# Tuning a minibinder against molluscan myophilin-like isoform X2

The starting design was a four-helix minibinder of 91 residues, and its target was a sequence from the molluscan protein myophilin-like isoform X2. All structures and binding effects here were computed from models rather than measured.

Target sequence: MGLLRHVTSRSLQVISVLLKNTGLTSSDLHFRTVCFPSSSYPSPQTSTMTEKVRASKSGLGYEIEKKMENNYDKEEAAGTPEAIRVWINAIVEGIHETAASSHQADLHKWLKDGICLCKLINKLLESDGKGKISYQKKVANSFVGMANIQAYNDGCEKYGLPKESLFQSVDLWEGRKGPFLNVINGLHSLGCLANTKGKMPKYTGQLAPKADME

Starting binder: MEEFIREMTYLIVKFAAERSPSVFVDIVKKFMVFRNDNGLDGDEINRLWNEMLETGERYFGEGDEKIFEDLVEDHTKLHLAVIAEVRRQNQ

Folding the sequences together gives this model.
């Protein structure tokens, strides 16, 4: 019932048809909301594609992103993206295009549609005796690419990666250097988890010293 | 099947209330997984899938209320179509 209070009259009519055709009631949705983990519900708004997922470029948000960019440069200098590239290449060789460069823009182009990452996590899941995740092999739309990245995150959770180690699909899809730090940290965590399970080839990356971070 | 119906219906209602791009991506992912798991690659389902994605791009690009209402309808049409096809496959 709480969600329906924020729905327009036309959308309510459409949803009413859906409920009748599926046999669900509004109490089924209330129970689902209580049991289904979710973030806070922001007020509905309309926005451009760029604005739907962005933080404002004013003030504090801009300063935070600049610090992330500086920290990304430190991780690059420490060799973390290169270690990630080498590790993923070794796992997906023969089933996906490998990358020759660990520069941020090249990693972005290589990974953005989520296909490589879905193949990666499926290799890890198979080696752990777990079922594969589904993903789309052709990506012509940003939402499909981000859906692939979310499917990769689902696979990571299934493999045992904690939610706080996951990156957001937009951190990868949009390719901004600051938010891409989250991608590097998430992949580093995945590599470390795979090592603890004894999976080969071993991930050898190390994060930049914490004392160097802003 | 029953879990998909409840979960996708919840996401459609959540999107209709919140208009969040992240909820829309959740919807796209759940349809993608369900279609793949059930081999739902027929012409009508593919058409509705592409229509939903196209309406979504227009809504988040333009922000028009009519396009938003069309997007909620597109979610619902695809949802009912995939349910009907799985039920037909199980006959």
């Amino acid at each position: 019932m709480g969600l329906l209070r924020h729905v327009t009259s036309r959308s309510l009519q459409v949803i009413s048809v859906l409920l009748k055709n599926t046999g669900l009631t509004s109490s089924d949705l209330h129970f689902r909301t209580v049991c289904f983990p979710s973030s806070s519900y922001p007020s509905p708004q309309t926005s451009t594609m760029t604005e739907k997922v962005r933080a404002s470029k004013s003030g504090l948000g801009y300063e935070i992103e600049k610090k992330m960019e500086n920290n990304y440069d430190k991780e690059e200098a420490a060799g973390t993206p290169e270690a990630i590239r080498v590790w993923i290449n070794a796992i997906v060789e023969g089933i996906h295009e490998t990358a020759a460069s660990s520069h941020q823009a090249d990693l972005h182009k290589w990974l953005k549609d989520g296909i490589c990452l879905c193949k990666l996590i499926n290799k890890l899941l198979e080696s752990d005796g777990k079922g594969k995740i589904s993903y789309q092999k052709k990506v012509a739309n940003s939402f499909v690419g981000m859906a692939n990245i979310q499917a990769y995150n689902d696979g990571c959770e299934k493999y045992g990666l904690p939610k706080e180690s996951l990156f957001q699909s937009v951190d990868l899809w949009e390719g901004r250097k600051g938010p891409f730090l989250n991608v590097i940290n998430g992949l580093h965590s995945l590599g470390c988890l795979a090592n603890t399970k004894g999976k080969m080839p071993k991930y050898t990356g190390q994060l930049a010293p914490k004392a160097d971070m802003e | 099947m029953e879990e998909f119906i409840r979960e996708m219906t919840y996401l459609i209602v959540k999107f209709a209330a919140e208009r969040s791009p992240s909820v829309f991506v959740d919807i796209v992912k759940k349809f993608m997984v369900f279609r793949n798991d059930n081999g739902l690659d027929g012409d009508e389902i593919n058409r509705l899938w592409n229509e939903m994605l196209e309406t979504g791009e227009r809504y988040f690009g333009e922000g028009d209320e009519k396009i938003f209402e069309d997007l909620v309808e597109d979610h619902t049409k695809l949802h009912l179509a995939v349910i009907a096809e799985v039920r037909r496959q199980n006959q």

Binder helices 1 and 4 lay against the target's N-terminal region, covering Leu3, Ile15 and Leu18 and placing a glutamate beside Arg10. Helices 2 and 3 met a second patch, from target Ser134 to Asp154, and enclosed Phe143. Each step was compared with the parent sequence, the best design up to that point.

## Step 1: p.Thr9Gln

Binding was evaluated for p.Thr9Gln, and the prediction hardly moved. In helix 1, threonine had packed on target Leu18, Leu24 and Leu29. The longer glutamine gave up Leu29 but reached Leu19 and hydrogen-bonded to Thr22 and the Leu18 backbone. Gains and losses may have balanced, and Thr9 stayed.

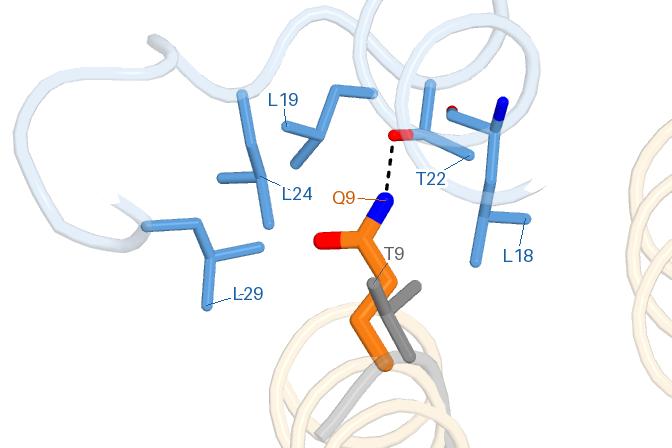
The p.Thr9Gln site near target Leu18, Thr22 and Leu24, with the old side chain gray, the new one orange and target residues blue. These views use one predicted model apiece and draw its polar contacts as dashes; the discussion ignores those that don't recur across predictions.

## Step 2: p.Glu18Leu and p.Phe68Leu

Together, p.Glu18Leu and p.Phe68Leu were expected to leave affinity intact. Helix 1's Glu18 had grazed target Leu3, whereas leucine nestled against Leu3, Phe36 and Tyr41. In helix 4, position 68 lost its faint touch on target Ser11. The extra hydrophobic contact brought no net benefit, and neither mutation was kept.

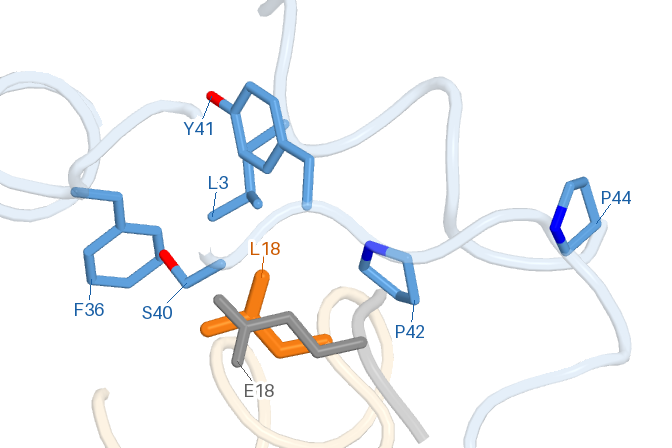
The p.Glu18Leu site with target Leu3, Phe36 and Tyr41.

## Step 3: p.Val13Pro and p.Glu65Arg

In this binder, p.Val13Pro with p.Glu65Arg sharply reduced predicted binding. Val13 had rested on target Ile15, and Glu65 in helix 4 had brushed Thr8. The variant could not be placed reliably on the target. Proline lacks the backbone hydrogen that a helix needs and probably disrupted helix 1, although the charge reversal may have contributed. Both were discarded.

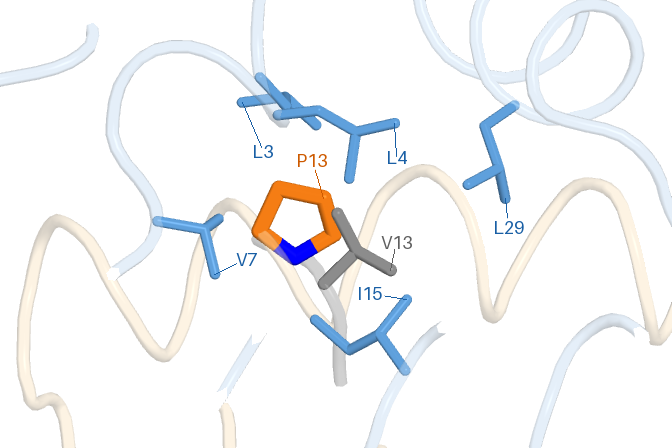
The p.Val13Pro variant laid onto the parent's pose, near target Leu3 and Ile15.

## Step 4: p.Gly61Glu and p.Lys66Glu

Combining p.Gly61Glu and p.Lys66Glu neither helped nor hurt modelled binding. Position 61 in helix 3 lost a marginal contact with target Thr48. Helix 4's Lys66 had sat near the like-charged target Arg10, but glutamate only skimmed that arginine and formed no salt bridge. The parent sequence stood.

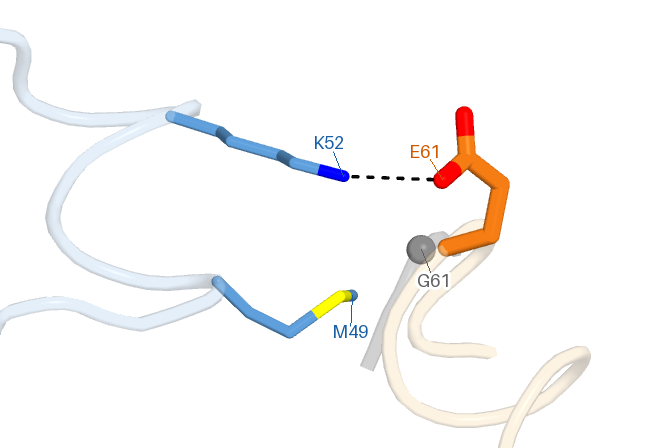
The p.Gly61Glu site with target Met49 and Lys52.

## Step 5: p.Asp26Thr

The mutation p.Asp26Thr was expected to raise affinity. Both residues hydrogen-bonded from helix 2 to target Gln150, and binder Ile5 lost contact with target Leu24, so the contacts did not explain the gain. A neutral hydroxyl may be cheaper to draw out of water than a carboxylate. This variant became the parent sequence.

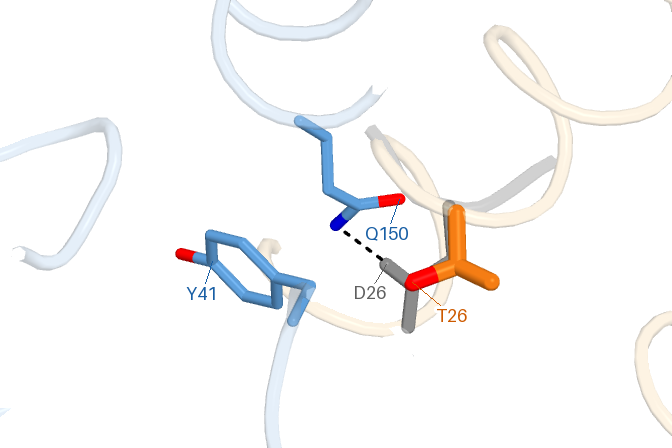
The p.Asp26Thr site with target Tyr41 and Gln150.

## Step 6: p.Asp70Asn

Predicted binding was essentially unaltered by p.Asp70Asn. Helix 4's aspartate had formed a salt bridge with target Arg10, while the neutral asparagine made no lasting contact. Binder Glu69 and Glu73, also beside that arginine, perhaps made the charge dispensable. Asp70 was retained.

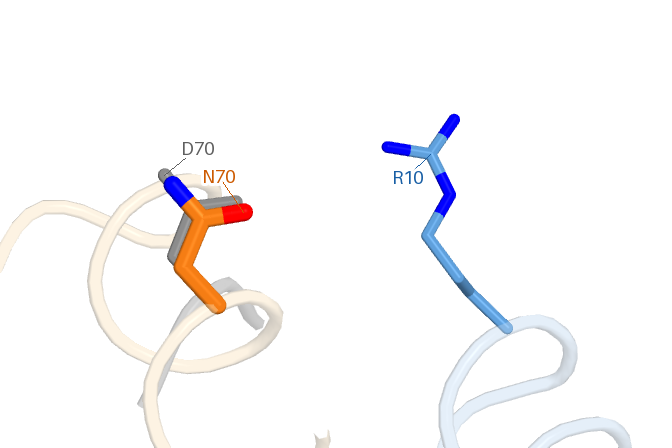
The p.Asp70Asn site with target Arg10.

## Step 7: p.Thr26Ser and p.Lys29Met

Evaluated together, p.Thr26Ser and p.Lys29Met hurt predicted binding. In helix 2, serine preserved the hydrogen bond to target Gln150. Methionine packed on Ala147, Gln150 and Ala151 as lysine had, but could not form the salt bridge to Asp154. That loss was the likeliest cause, though removing threonine's methyl group could also have mattered. Both were dropped.

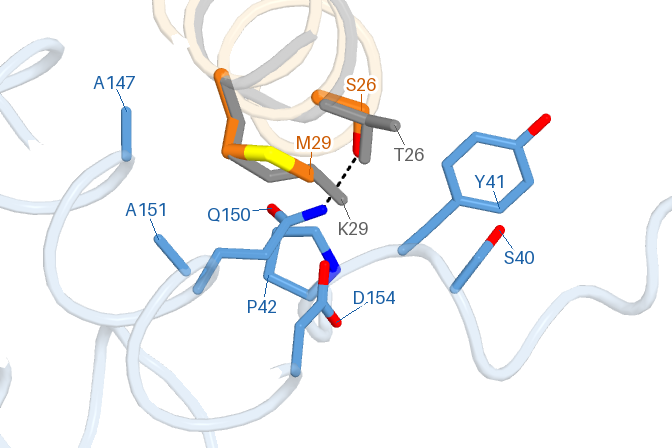
The p.Thr26Ser and p.Lys29Met sites with target Ala147, Gln150, Ala151 and Asp154.

## Step 8: p.Ser22Glu and p.Glu69Asp

The pair p.Ser22Glu and p.Glu69Asp was expected to preserve affinity. Position 22 in helix 2 stayed peripheral, losing a light touch on target Pro42 and still grazing Gln150. The shorter Asp69 kept hydrogen bonds to target Thr8 and Ser11 and contact with Arg10, but lost the bond to the Ser11 backbone. Neither was carried forward.

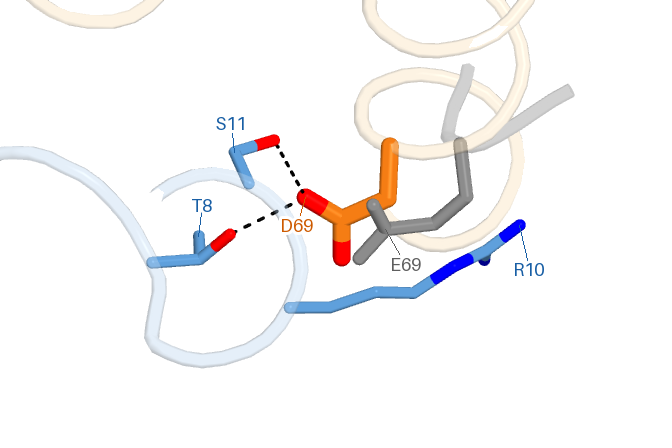
The p.Glu69Asp site with target Thr8, Arg10 and Ser11.

## Step 9: p.Ser22Glu

Alone, p.Ser22Glu did not appreciably alter computed binding. Like serine, glutamate only brushed target Gln150. This suggested that the previous step had combined tolerated mutations rather than opposing effects. Ser22 remained.

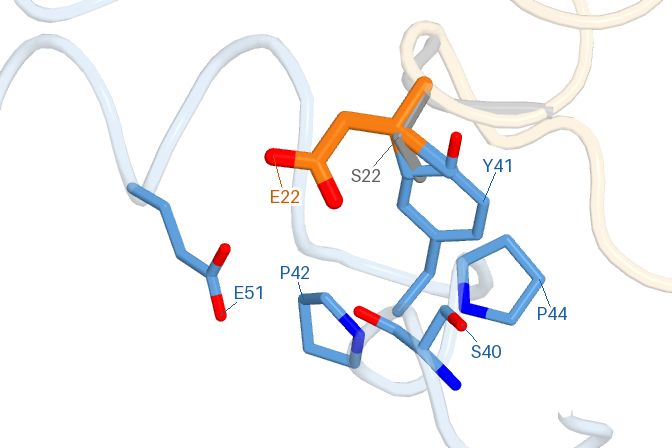
The p.Ser22Glu site with target Tyr41, Pro42 and Pro44.

## Step 10: p.Glu57Pro

When p.Glu57Pro was evaluated, predicted binding fell steeply. Proline still touched target Asn141 and Phe143 but lacked glutamate's hydrogen bond to Asn141. In neighboring helix 2, Thr26 lost its bond to target Gln150 and Val28 left Phe143. Proline may therefore have distorted helix 3 and unsettled the whole patch. It was rejected.

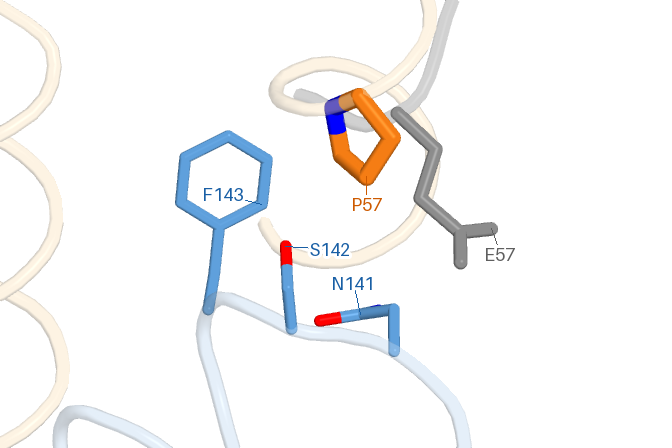
The p.Glu57Pro site with target Asn141, Ser142 and Phe143.

## Step 11: p.Glu18Thr and p.Arg87Lys

With p.Glu18Thr and p.Arg87Lys, affinity was expected to hold steady. Position 18 still grazed target Leu3 but no longer Pro44, and lysine in helix 4 lost arginine's fleeting contact with Asn21. Such marginal contacts probably contributed little, and the parent sequence was kept.

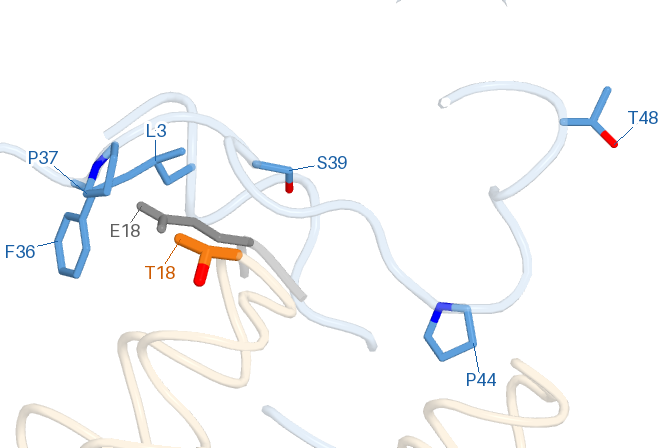
The p.Glu18Thr site with target Leu3, Phe36 and Pro44.

## Step 12: p.His79Asn

In this binder, p.His79Asn left modelled binding much as it was. Histidine and asparagine both leaned from helix 4 onto target Leu18, so the ring seemed unnecessary for that contact. His79 stayed.

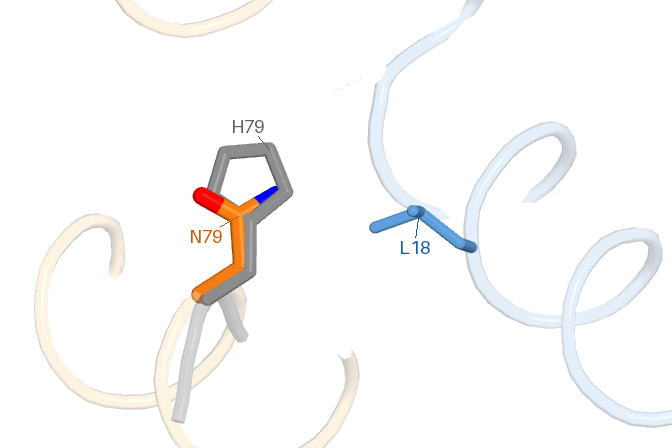
The p.His79Asn site with target Leu18.

## Step 13: p.Tyr10Ile

Evaluation of p.Tyr10Ile showed neither a predicted benefit nor a cost. Tyrosine in helix 1 had covered target Leu3 and Phe36, while isoleucine met Leu29 instead. One hydrophobic contact apparently substituted for another, and Tyr10 was retained.

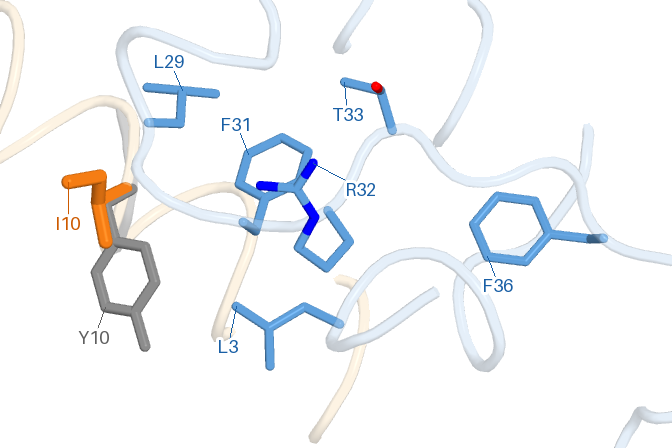
The p.Tyr10Ile site with target Leu3, Leu29 and Phe36.

## Step 14: p.Asp37Glu

The mutation p.Asp37Glu was expected to leave affinity about level. Aspartate in helix 2 had hydrogen-bonded to target Ser134, which the longer glutamate scarcely reached. Competition from water may have made that bond worth little. The mutation was not adopted.

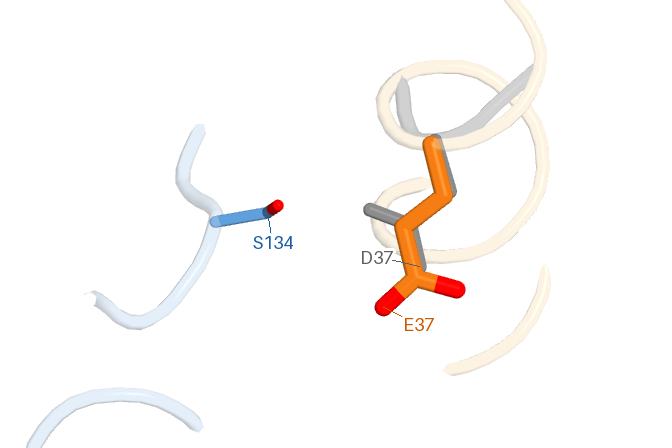
The p.Asp37Glu site with target Ser134.

## Step 15: p.Asn36Leu and p.His75Val

Together, p.Asn36Leu and p.His75Val boosted predicted binding. Helix 2's Asn36 had touched target Ser134 and hydrogen-bonded to the Tyr135 backbone. Leucine gave up the bond and packed against both residues. Position 75 in helix 4 had no stable target contact before or after, but nearby Val72 gained contact with target Ser11 and Glu69 formed a salt bridge with Arg10, while binder Ile12 left target Leu18. Either nonpolar packing at position 36 or a shift in helix 4 could have been responsible. Both mutations were kept.

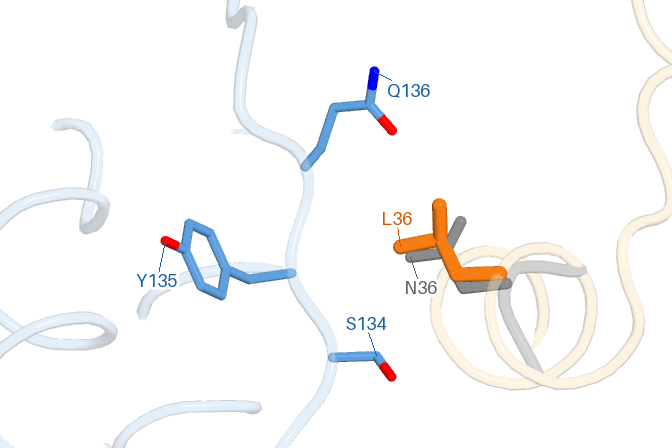
The p.Asn36Leu site with target Ser134, Tyr135 and Gln136.

## The resulting design

The best design carried p.Asp26Thr, p.Asn36Leu and p.His75Val. Its interface was confidently modelled, and it was predicted to bind far better than the starting design.

Final binder: MEEFIREMTYLIVKFAAERSPSVFVTIVKKFMVFRLDNGLDGDEINRLWNEMLETGERYFGEGDEKIFEDLVEDVTKLHLAVIAEVRRQNQ

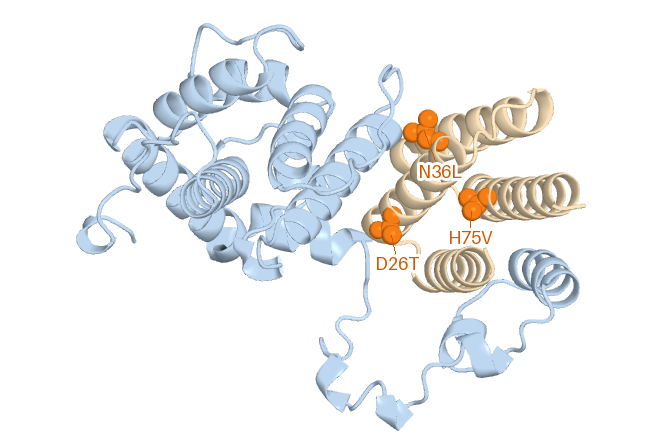
The final complex, with the target pale blue, the binder pale orange and the mutated side chains as orange spheres.

## What this target wants from a binder

At the Phe143 patch, the predictions favored threonine over aspartate at binder position 26, facing target Gln150, and probably a positive side chain at 29, facing Asp154. Leu36 against target Tyr135 was favored in combination with Val75. Nonpolar binder residues 24, 25, 28, 32, 53 and 60 lined this patch, though none was varied, and Glu57 supplied a hydrogen bond to target Asn141.

At the N-terminal patch, the models placed binder Thr9, Tyr10, Val13, Thr76 and Leu80 on hydrophobic target residues, with acids at 69, 70 and 73 around Arg10. This side tolerated several substitutions, including loss of the charge at 70, and changes at peripheral positions 18 and 22 offered no gain.

The predictions argued most strongly against proline in the interface helices, which featured in both large losses. They also cautioned against giving up the salt bridge to target Asp154.